Biochemist: The target is an ArsR/SmtB family transcription factor from Facklamia lactis: MNYEKLSDTLKSIADPNRLQIIELLSCGGLKACEILEFFNFSQPTLSYHMKVLCSEDLVHKSKEGRWIFYTLNEDKIAEIDSHLHQIFTKDKDHCLCDPIIKQRKKEKSND

The starting binder is a nanobody, numbered sequentially along its chain: DVQLQASGGGSVQAGGSLRLSCVASQNVLSKYIVGWYRQVPGSQRERVALILGRMTRYAGSVEGRFTISRDNAKNSIYLQMNNLKPEDSAVYYCRAWSYDDYWGQGTQVTVSS

In silico complex, binder last:
């Protein structure tokens, strides 16, 4: 796990509007005008948020005719989810007290 | 073509409740932004509530009183309207849109004081 890279990615989503944009895109790709329906901010503000998300490869921007279309990078999202799950999961087998835990288990078995 | 059929309107006393329904002719609502709009004669249509996936948005005047929901298995969207006020009286329209834009025929809600 690259903690520096993960940290940069997490900083890009540490914003209430960007979290909501990601959740909105979880239904599938949306045009800029469709995303704007769910917010009170301007198109330049949306473009800023999307630039931040695109820079961390969380969102892909494409052109479909005259429309700008945004989709989630589902592989990147799954990677982040997996990394956060690992960080938040209690590590019973490799804790700082591992030598103490092995000693306690050995004493219980001999007793 | 998608056709939307709105129902559930009626007359109710202030403080009462109504549940609007909108049924789509095809099982496509999961691919669309869906919502409810309302219009008083002589005014523009006002956005009341939207839903896409888990995300919802409400007009400030109805937040906390109205709840939009969707049942994809029944091709339906709903608007639960609680604590109704006379200013909620309007024709309510359902809408489904993405590349295409579909509107229901409307259902009248009348709230008497």
């Amino acid at each position: 796990m690259n903690y520096e890279k993960l940290s940069d990615t997490l900083k890009s989503i540490a914003d209430p509007n960007r979290l909501q944009i990601i959740e909105l895109l979880s239904c599938g790709g949306l045009k800029a005008c469709e995303i704007l329906e769910f917010f009170n901010f301007s198109q330049p503000t949306l473009s800023y948020h999307m630039k931040v998300l695109c820079s961390e490869d969380l969102v892909h921007k494409s052109k479909e005719g005259r429309w700008i279309f945004y989709t989630l990078n589902e592989d990147k999202i799954a990677e982040i989810d997996s990394h956060l799950h690992q960080i938040f999961t209690k590590d019973k087998d490799h804790c700082l007290c591992d030598p103490i835990i092995k000693q306690r288990k050995k004493e219980k078995s001999n007793d | 073509d998608v056709q939307l059929q709105a129902s559930g309107g009626g007359s109710v006393q202030a403080g009462g409740s109504l549940r609007l329904s909108c049924v789509a002719s095809q099982n496509v609502l999961s691919k669309y932004i869906v919502g409810w709009y309302r219009q008083v004669p002589g005014s523009q249509r006002e956005r009341v509530a939207l839903i896409l996936g888990r995300m919802t948005r409400y007009a400030g005047s109805v937040e906390g009183r109205f709840t939009i929901s969707r049942d994809n298995a029944k091709n339906s969207i709903y608007l639960q309207m609680n604590n109704l006020k006379p200013e909620d009286s309007a024709v309510y329209y359902c809408r489904a849109w993405s590349y295409d834009d579909y509107w229901g025929q409307g259902t009248q809600v009348t709230v008497s004081s």

Structural biologist: All the structures and effects here are computed from predicted complexes and their interfaces, not measured.

Biochemist: The first mutant has phenylalanine in place of Trp97 and glycine in place of Tyr99, in the binder's CDR3. What happens?

Structural biologist: The pair is predicted to improve binding, so this becomes the parent sequence. Trp97 lies against target Glu37, whereas Phe97 also reaches Glu34. Tyr99's hydrogen bond to target Glu64 gives way to one from Gly99's backbone to Glu34, and the binder's framework gains bonds from Tyr37 to Glu37 and Arg47 to Asn40. Neither change can be credited alone.

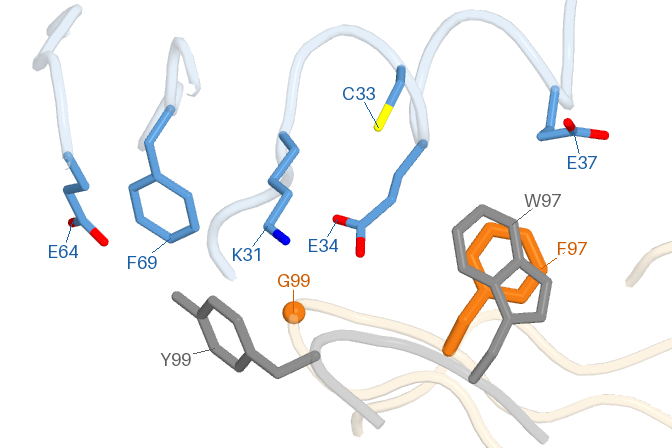
Phenylalanine in place of Trp97 and glycine in place of Tyr99, with old side chains gray, new ones orange, and target residues including Glu34, Glu37 and Glu64 blue. These views use one predicted model apiece and draw its polar contacts as dashes; the discussion ignores those that don't recur across predictions.

Biochemist: What about asparagine in place of that new Phe97?

Structural biologist: That is predicted to impair binding. The ring rests on target Glu34 and Glu37, which asparagine only grazes. Glutamate has a nonpolar stretch beneath its charge, and a broad ring probably covers it better.

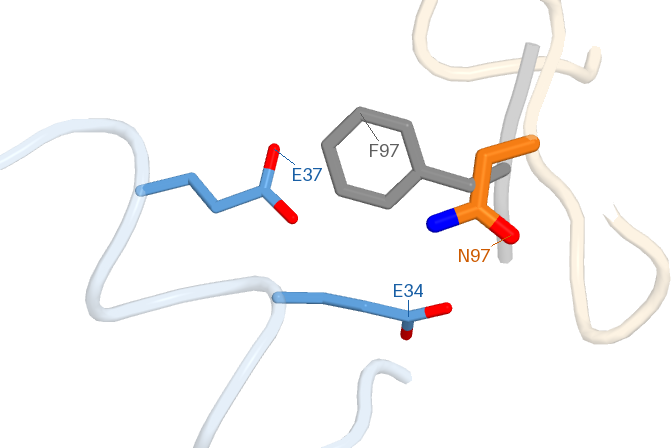
Asparagine in place of Phe97, beside target Glu34 and Glu37.

Biochemist: In CDR2, how do isoleucine in place of Leu52, arginine in place of Gly53 and proline in place of Arg57 fare?

Structural biologist: Together they are predicted to impair binding. Ile52 loses leucine's contact with target Cys27, though Arg53 picks it up. Pro57 still meets target Phe38 but cannot supply arginine's hydrogen bonds to Gln20 and the Phe38 backbone. Any of the three could be responsible.

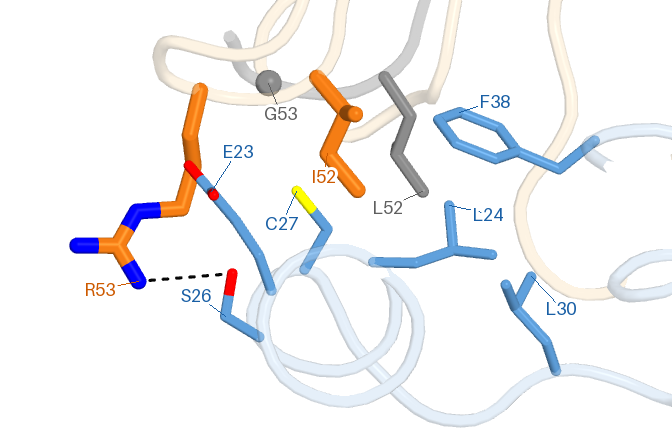
Isoleucine in place of Leu52 and arginine in place of Gly53, near target Leu24, Cys27 and Phe38.

Biochemist: And asparagine in place of Ile33, in CDR1?

Structural biologist: It is predicted to impair binding severely. Ile33 sits against target Leu30, Glu34 and Phe38, a largely greasy patch that probably suits a polar amide poorly. The mutant cannot be placed reliably on the target, so its contacts are unknown.

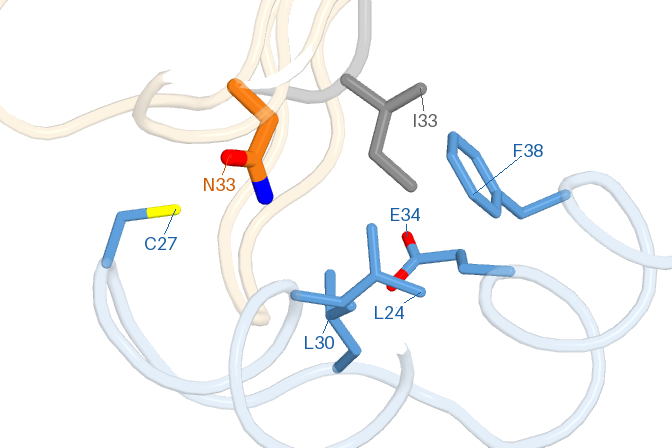
Asparagine in place of Ile33, with target Leu30, Glu34 and Phe38.

Biochemist: What does tryptophan in place of Ile33 do?

Structural biologist: This too is predicted to impair binding greatly, again with no trustworthy arrangement of the complex. Hydrophobicity alone seems insufficient, and the indole may be too large for isoleucine's space.

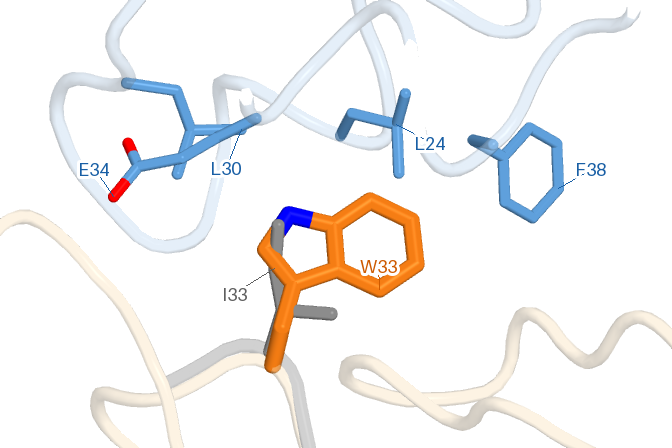
Tryptophan in place of Ile33, with target Leu30, Glu34 and Phe38.

Biochemist: Suppose CDR2 takes tryptophan in place of Leu52, valine in place of Arg54 and tyrosine in place of Met55?

Structural biologist: The combination is predicted to impair binding sharply. In the parent sequence, Leu52 and Met55 both touch target Leu24, and Arg54 forms a salt bridge with Glu23. Valine removes that charge and the two rings might crowd each other, but the mutant's placement is too uncertain to tell.

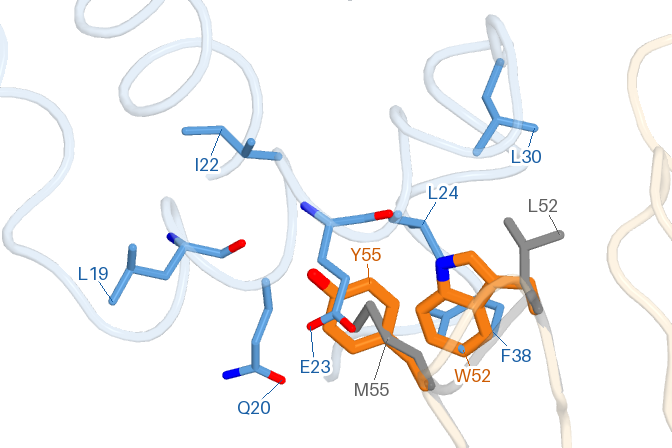
Tryptophan in place of Leu52 and tyrosine in place of Met55, overlaid on the parent sequence's pose near target Glu23, Leu24 and Phe38.

Biochemist: Back in CDR3, what about arginine in place of Ser98?

Structural biologist: The change is predicted to improve binding, and it is kept. Serine only brushes the target, while arginine lies along target Gly28 and Leu30 and hydrogen-bonds to the backbone of Cys27, Gly28 and Gly29. Its length and multiple donors appear to suit the carbonyls around this loop.

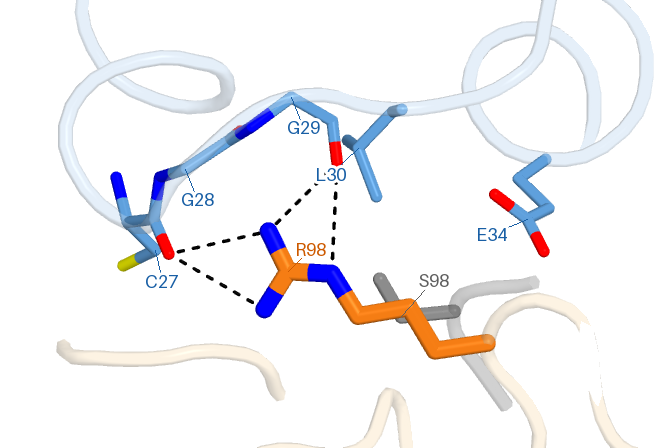
Arginine in place of Ser98, beside target Cys27, Gly28, Gly29 and Leu30.

Biochemist: And alanine in place of Arg57, in CDR2?

Structural biologist: Alanine is predicted to improve binding and joins the parent sequence. It stays against target Phe38 but gives up arginine's hydrogen bonds to Asn40 and the Phe38 backbone. The contacts do not explain the gain.

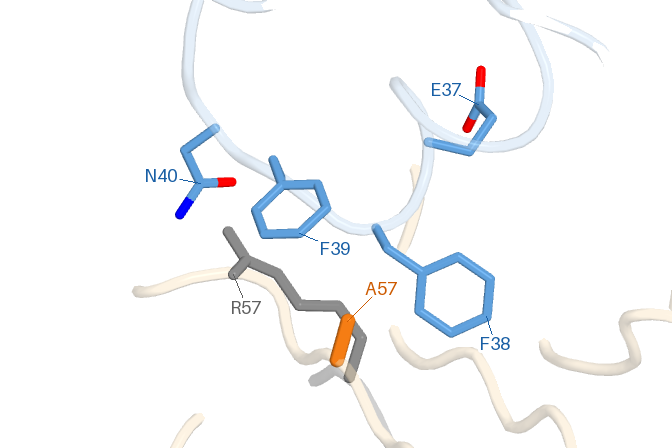
Alanine in place of Arg57, near target Phe38 and Asn40.

Biochemist: How does CDR3 respond to serine in place of Arg95 with asparagine in place of Arg98?

Structural biologist: These are predicted to impair binding substantially. Arg95's glancing contact with target Glu37 and Arg98's hold on the loop disappear, and neither replacement engages the target consistently. Binder Tyr37 also loses its bond to Glu37, although Arg47 gains a salt bridge there.

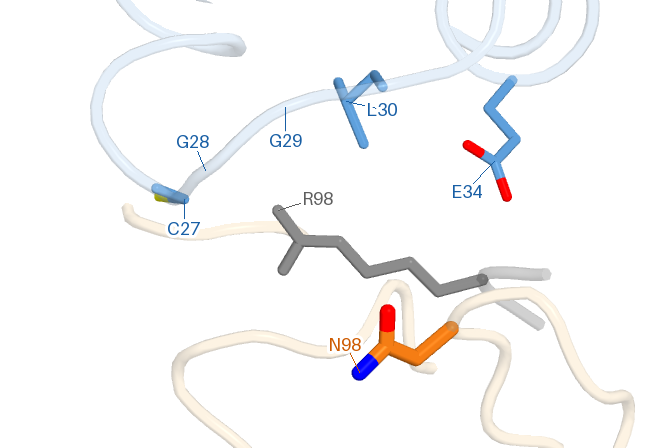
Asparagine in place of Arg98, beside target Cys27, Gly28, Gly29 and Leu30.

Biochemist: What about serine in place of Arg95 alone?

Structural biologist: It is predicted to impair binding, though less than the pair, suggesting that losing Arg98 adds to the damage. Arg95 merely skims target Glu37 and serine makes no lasting contact, so direct contacts explain little. Arginine may help through attraction to this acidic surface or by supporting CDR3.

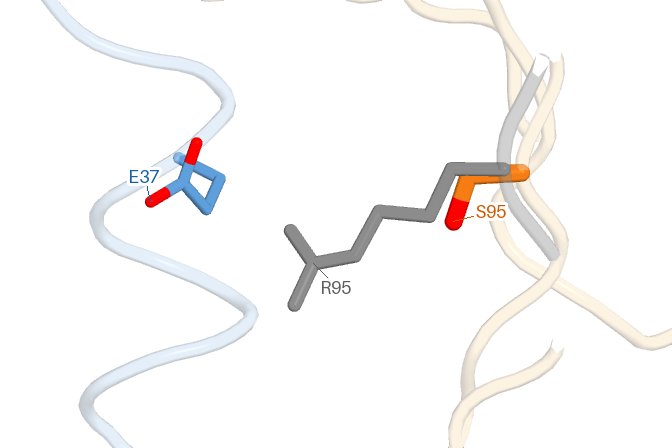
Serine in place of Arg95, near target Glu37.

Biochemist: In CDR2, what comes of asparagine in place of Ile51, tyrosine in place of Leu52 and valine in place of Met55?

Structural biologist: The set is predicted to improve binding, and all three carry forward. Tyr52 retains leucine's contacts with target Leu24, Cys27, Leu30 and Phe38, and bonds to the Cys27 and Gly28 backbone, which binder Arg98 releases. Val55 trades target Gln20 for Phe38, while position 51 stays peripheral. Tyrosine's hydroxyl-tipped ring plausibly suits this hydrophobic patch bordered by backbone, but its share is not isolated.

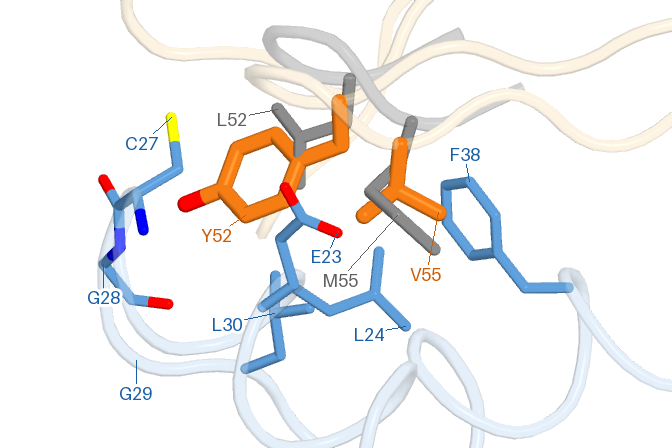
Tyrosine in place of Leu52 and valine in place of Met55, with target Leu24, Cys27, Gly28 and Phe38.

Biochemist: And serine in place of Ala57?

Structural biologist: Predicted binding is about the same, so alanine stays. Packing against target Phe38 is exchanged for a hydrogen bond to its backbone, apparently an even trade.

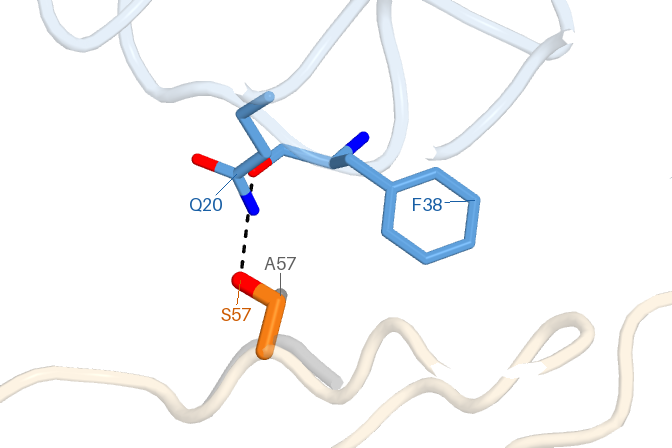
Serine in place of Ala57, near target Gln20 and Phe38.

Biochemist: What if arginine returns in place of Ala57?

Structural biologist: That is predicted to leave binding essentially unchanged, and alanine again stays. Both touch target Phe38. Binder Arg54 gains a bond to target Ser26, while Tyr52 loses one to Cys27. Alanine's earlier advantage seems to depend on the surrounding CDR2 sequence.

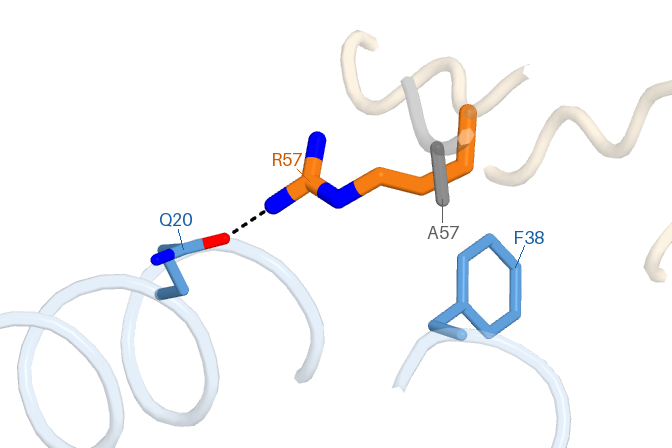
Arginine in place of Ala57, near target Gln20 and Phe38.

Biochemist: How about valine in place of Tyr52 with serine in place of Arg95?

Structural biologist: This mutant is predicted to impair binding. The shorter valine still reaches target Cys27 and Phe38 but loses Leu24, Leu30 and the backbone bonds. That probably costs something, though Ser95 is already unfavorable alone in an earlier parent sequence.

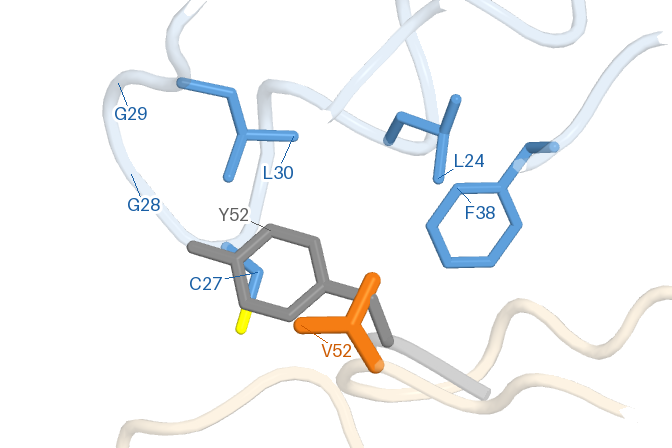
Valine in place of Tyr52, with target Leu24, Cys27, Leu30 and Phe38.

Biochemist: In CDR1, what does lysine in place of Ile33 do?

Structural biologist: Lysine is predicted to impair binding severely. It keeps contact with target Leu30, Glu34 and Phe38 and even forms a salt bridge with Glu34, but binder Val55 loses Phe38 and Arg98 leaves the loop. Burying a charge beside hydrophobic residues probably costs more than the bridge repays.

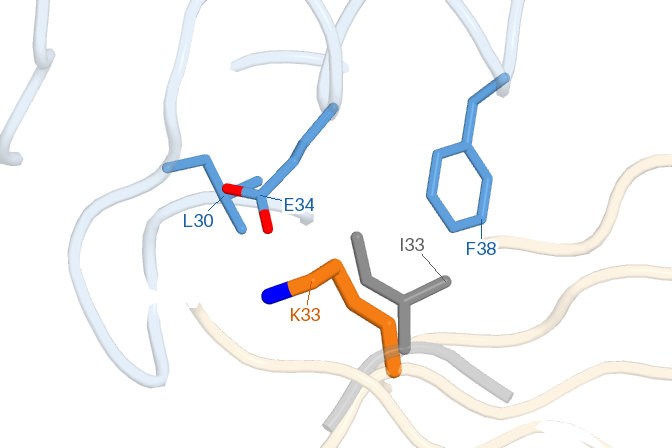
Lysine in place of Ile33, with target Leu30, Glu34 and Phe38.

Biochemist: And valine in place of Ile33, lysine in place of Arg95 and serine in place of Arg98?

Structural biologist: Jointly they are predicted to impair binding. Val33 keeps only target Phe38, Lys95 finds no stable partner, and Ser98 gives up the Gly29 bond and Leu30 packing. Each side chain is shorter, so lost reach is plausible, but their effects cannot be separated.

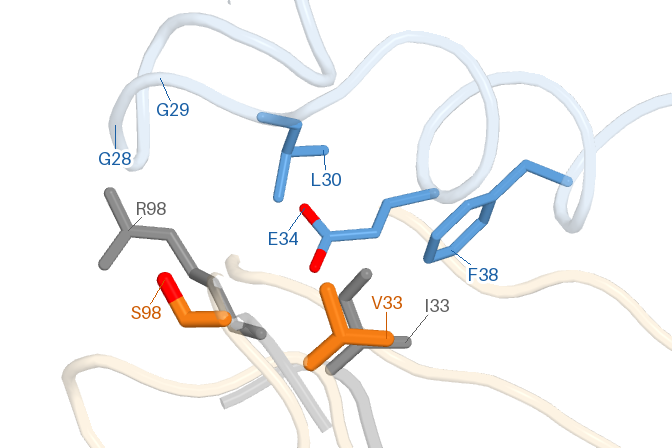
Valine in place of Ile33 and serine in place of Arg98, near target Gly29, Leu30, Glu34 and Phe38.

Biochemist: What about serine in place of Arg95 with alanine in place of Gly99?

Structural biologist: They are predicted to impair binding greatly. Gly99's backbone bond to target Glu34 vanishes, and alanine only grazes Lys31. Binder Phe97 comes away from both glutamates, and Arg98 from Leu30. Ser95 alone does less harm, albeit in an earlier parent sequence, so glycine may allow a loop shape that alanine disfavors.

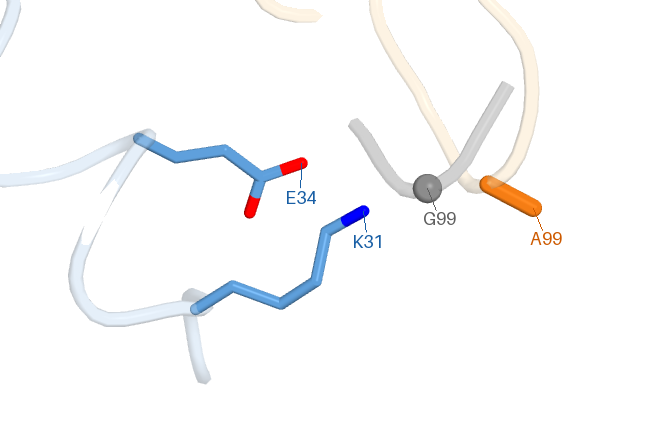
Alanine in place of Gly99, near target Lys31 and Glu34.

Biochemist: Which design comes out best overall?

Structural biologist: The one combining Asn51, Tyr52, Val55, Ala57, Phe97, Arg98 and Gly99. Together these are predicted to improve binding greatly over the start, with a confidently modelled interface: DVQLQASGGGSVQAGGSLRLSCVASQNVLSKYIVGWYRQVPGSQRERVALNYGRVTAYAGSVEGRFTISRDNAKNSIYLQMNNLKPEDSAVYYCRAFRGDDYWGQGTQVTVSS

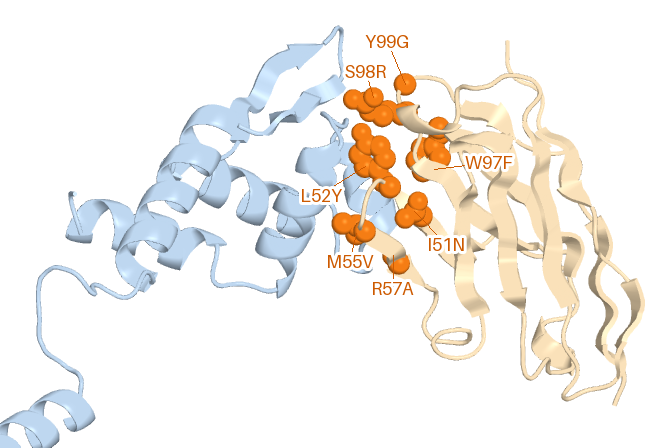
The final complex, with the target pale blue, the binder pale orange and side chains that differ from the start as orange spheres.

Biochemist: So what does this target want from a binder?

Structural biologist: The predictions favor well-fitted hydrophobic cover for target Leu24, Leu30 and Phe38, supplied by binder Ile33, Leu50, Tyr52 and Val55. Around it, they favor far-reaching hydrogen-bond donors, Tyr52 and Arg98, for the target backbone from Cys27 to Gly29. Near target Glu34 and Glu37, they prefer a ring at binder position 97, glycine at 99 and arginine at 95. Binder Arg54 pairs with target Glu23, and framework Tyr37 and Arg47 add hydrogen bonds around Glu37.

Position 57 tolerates alanine, serine or arginine in the final design. The predictions argue against polar, charged or very bulky residues at 33, and against combinations that shorten Arg95 and Arg98 or replace Gly99.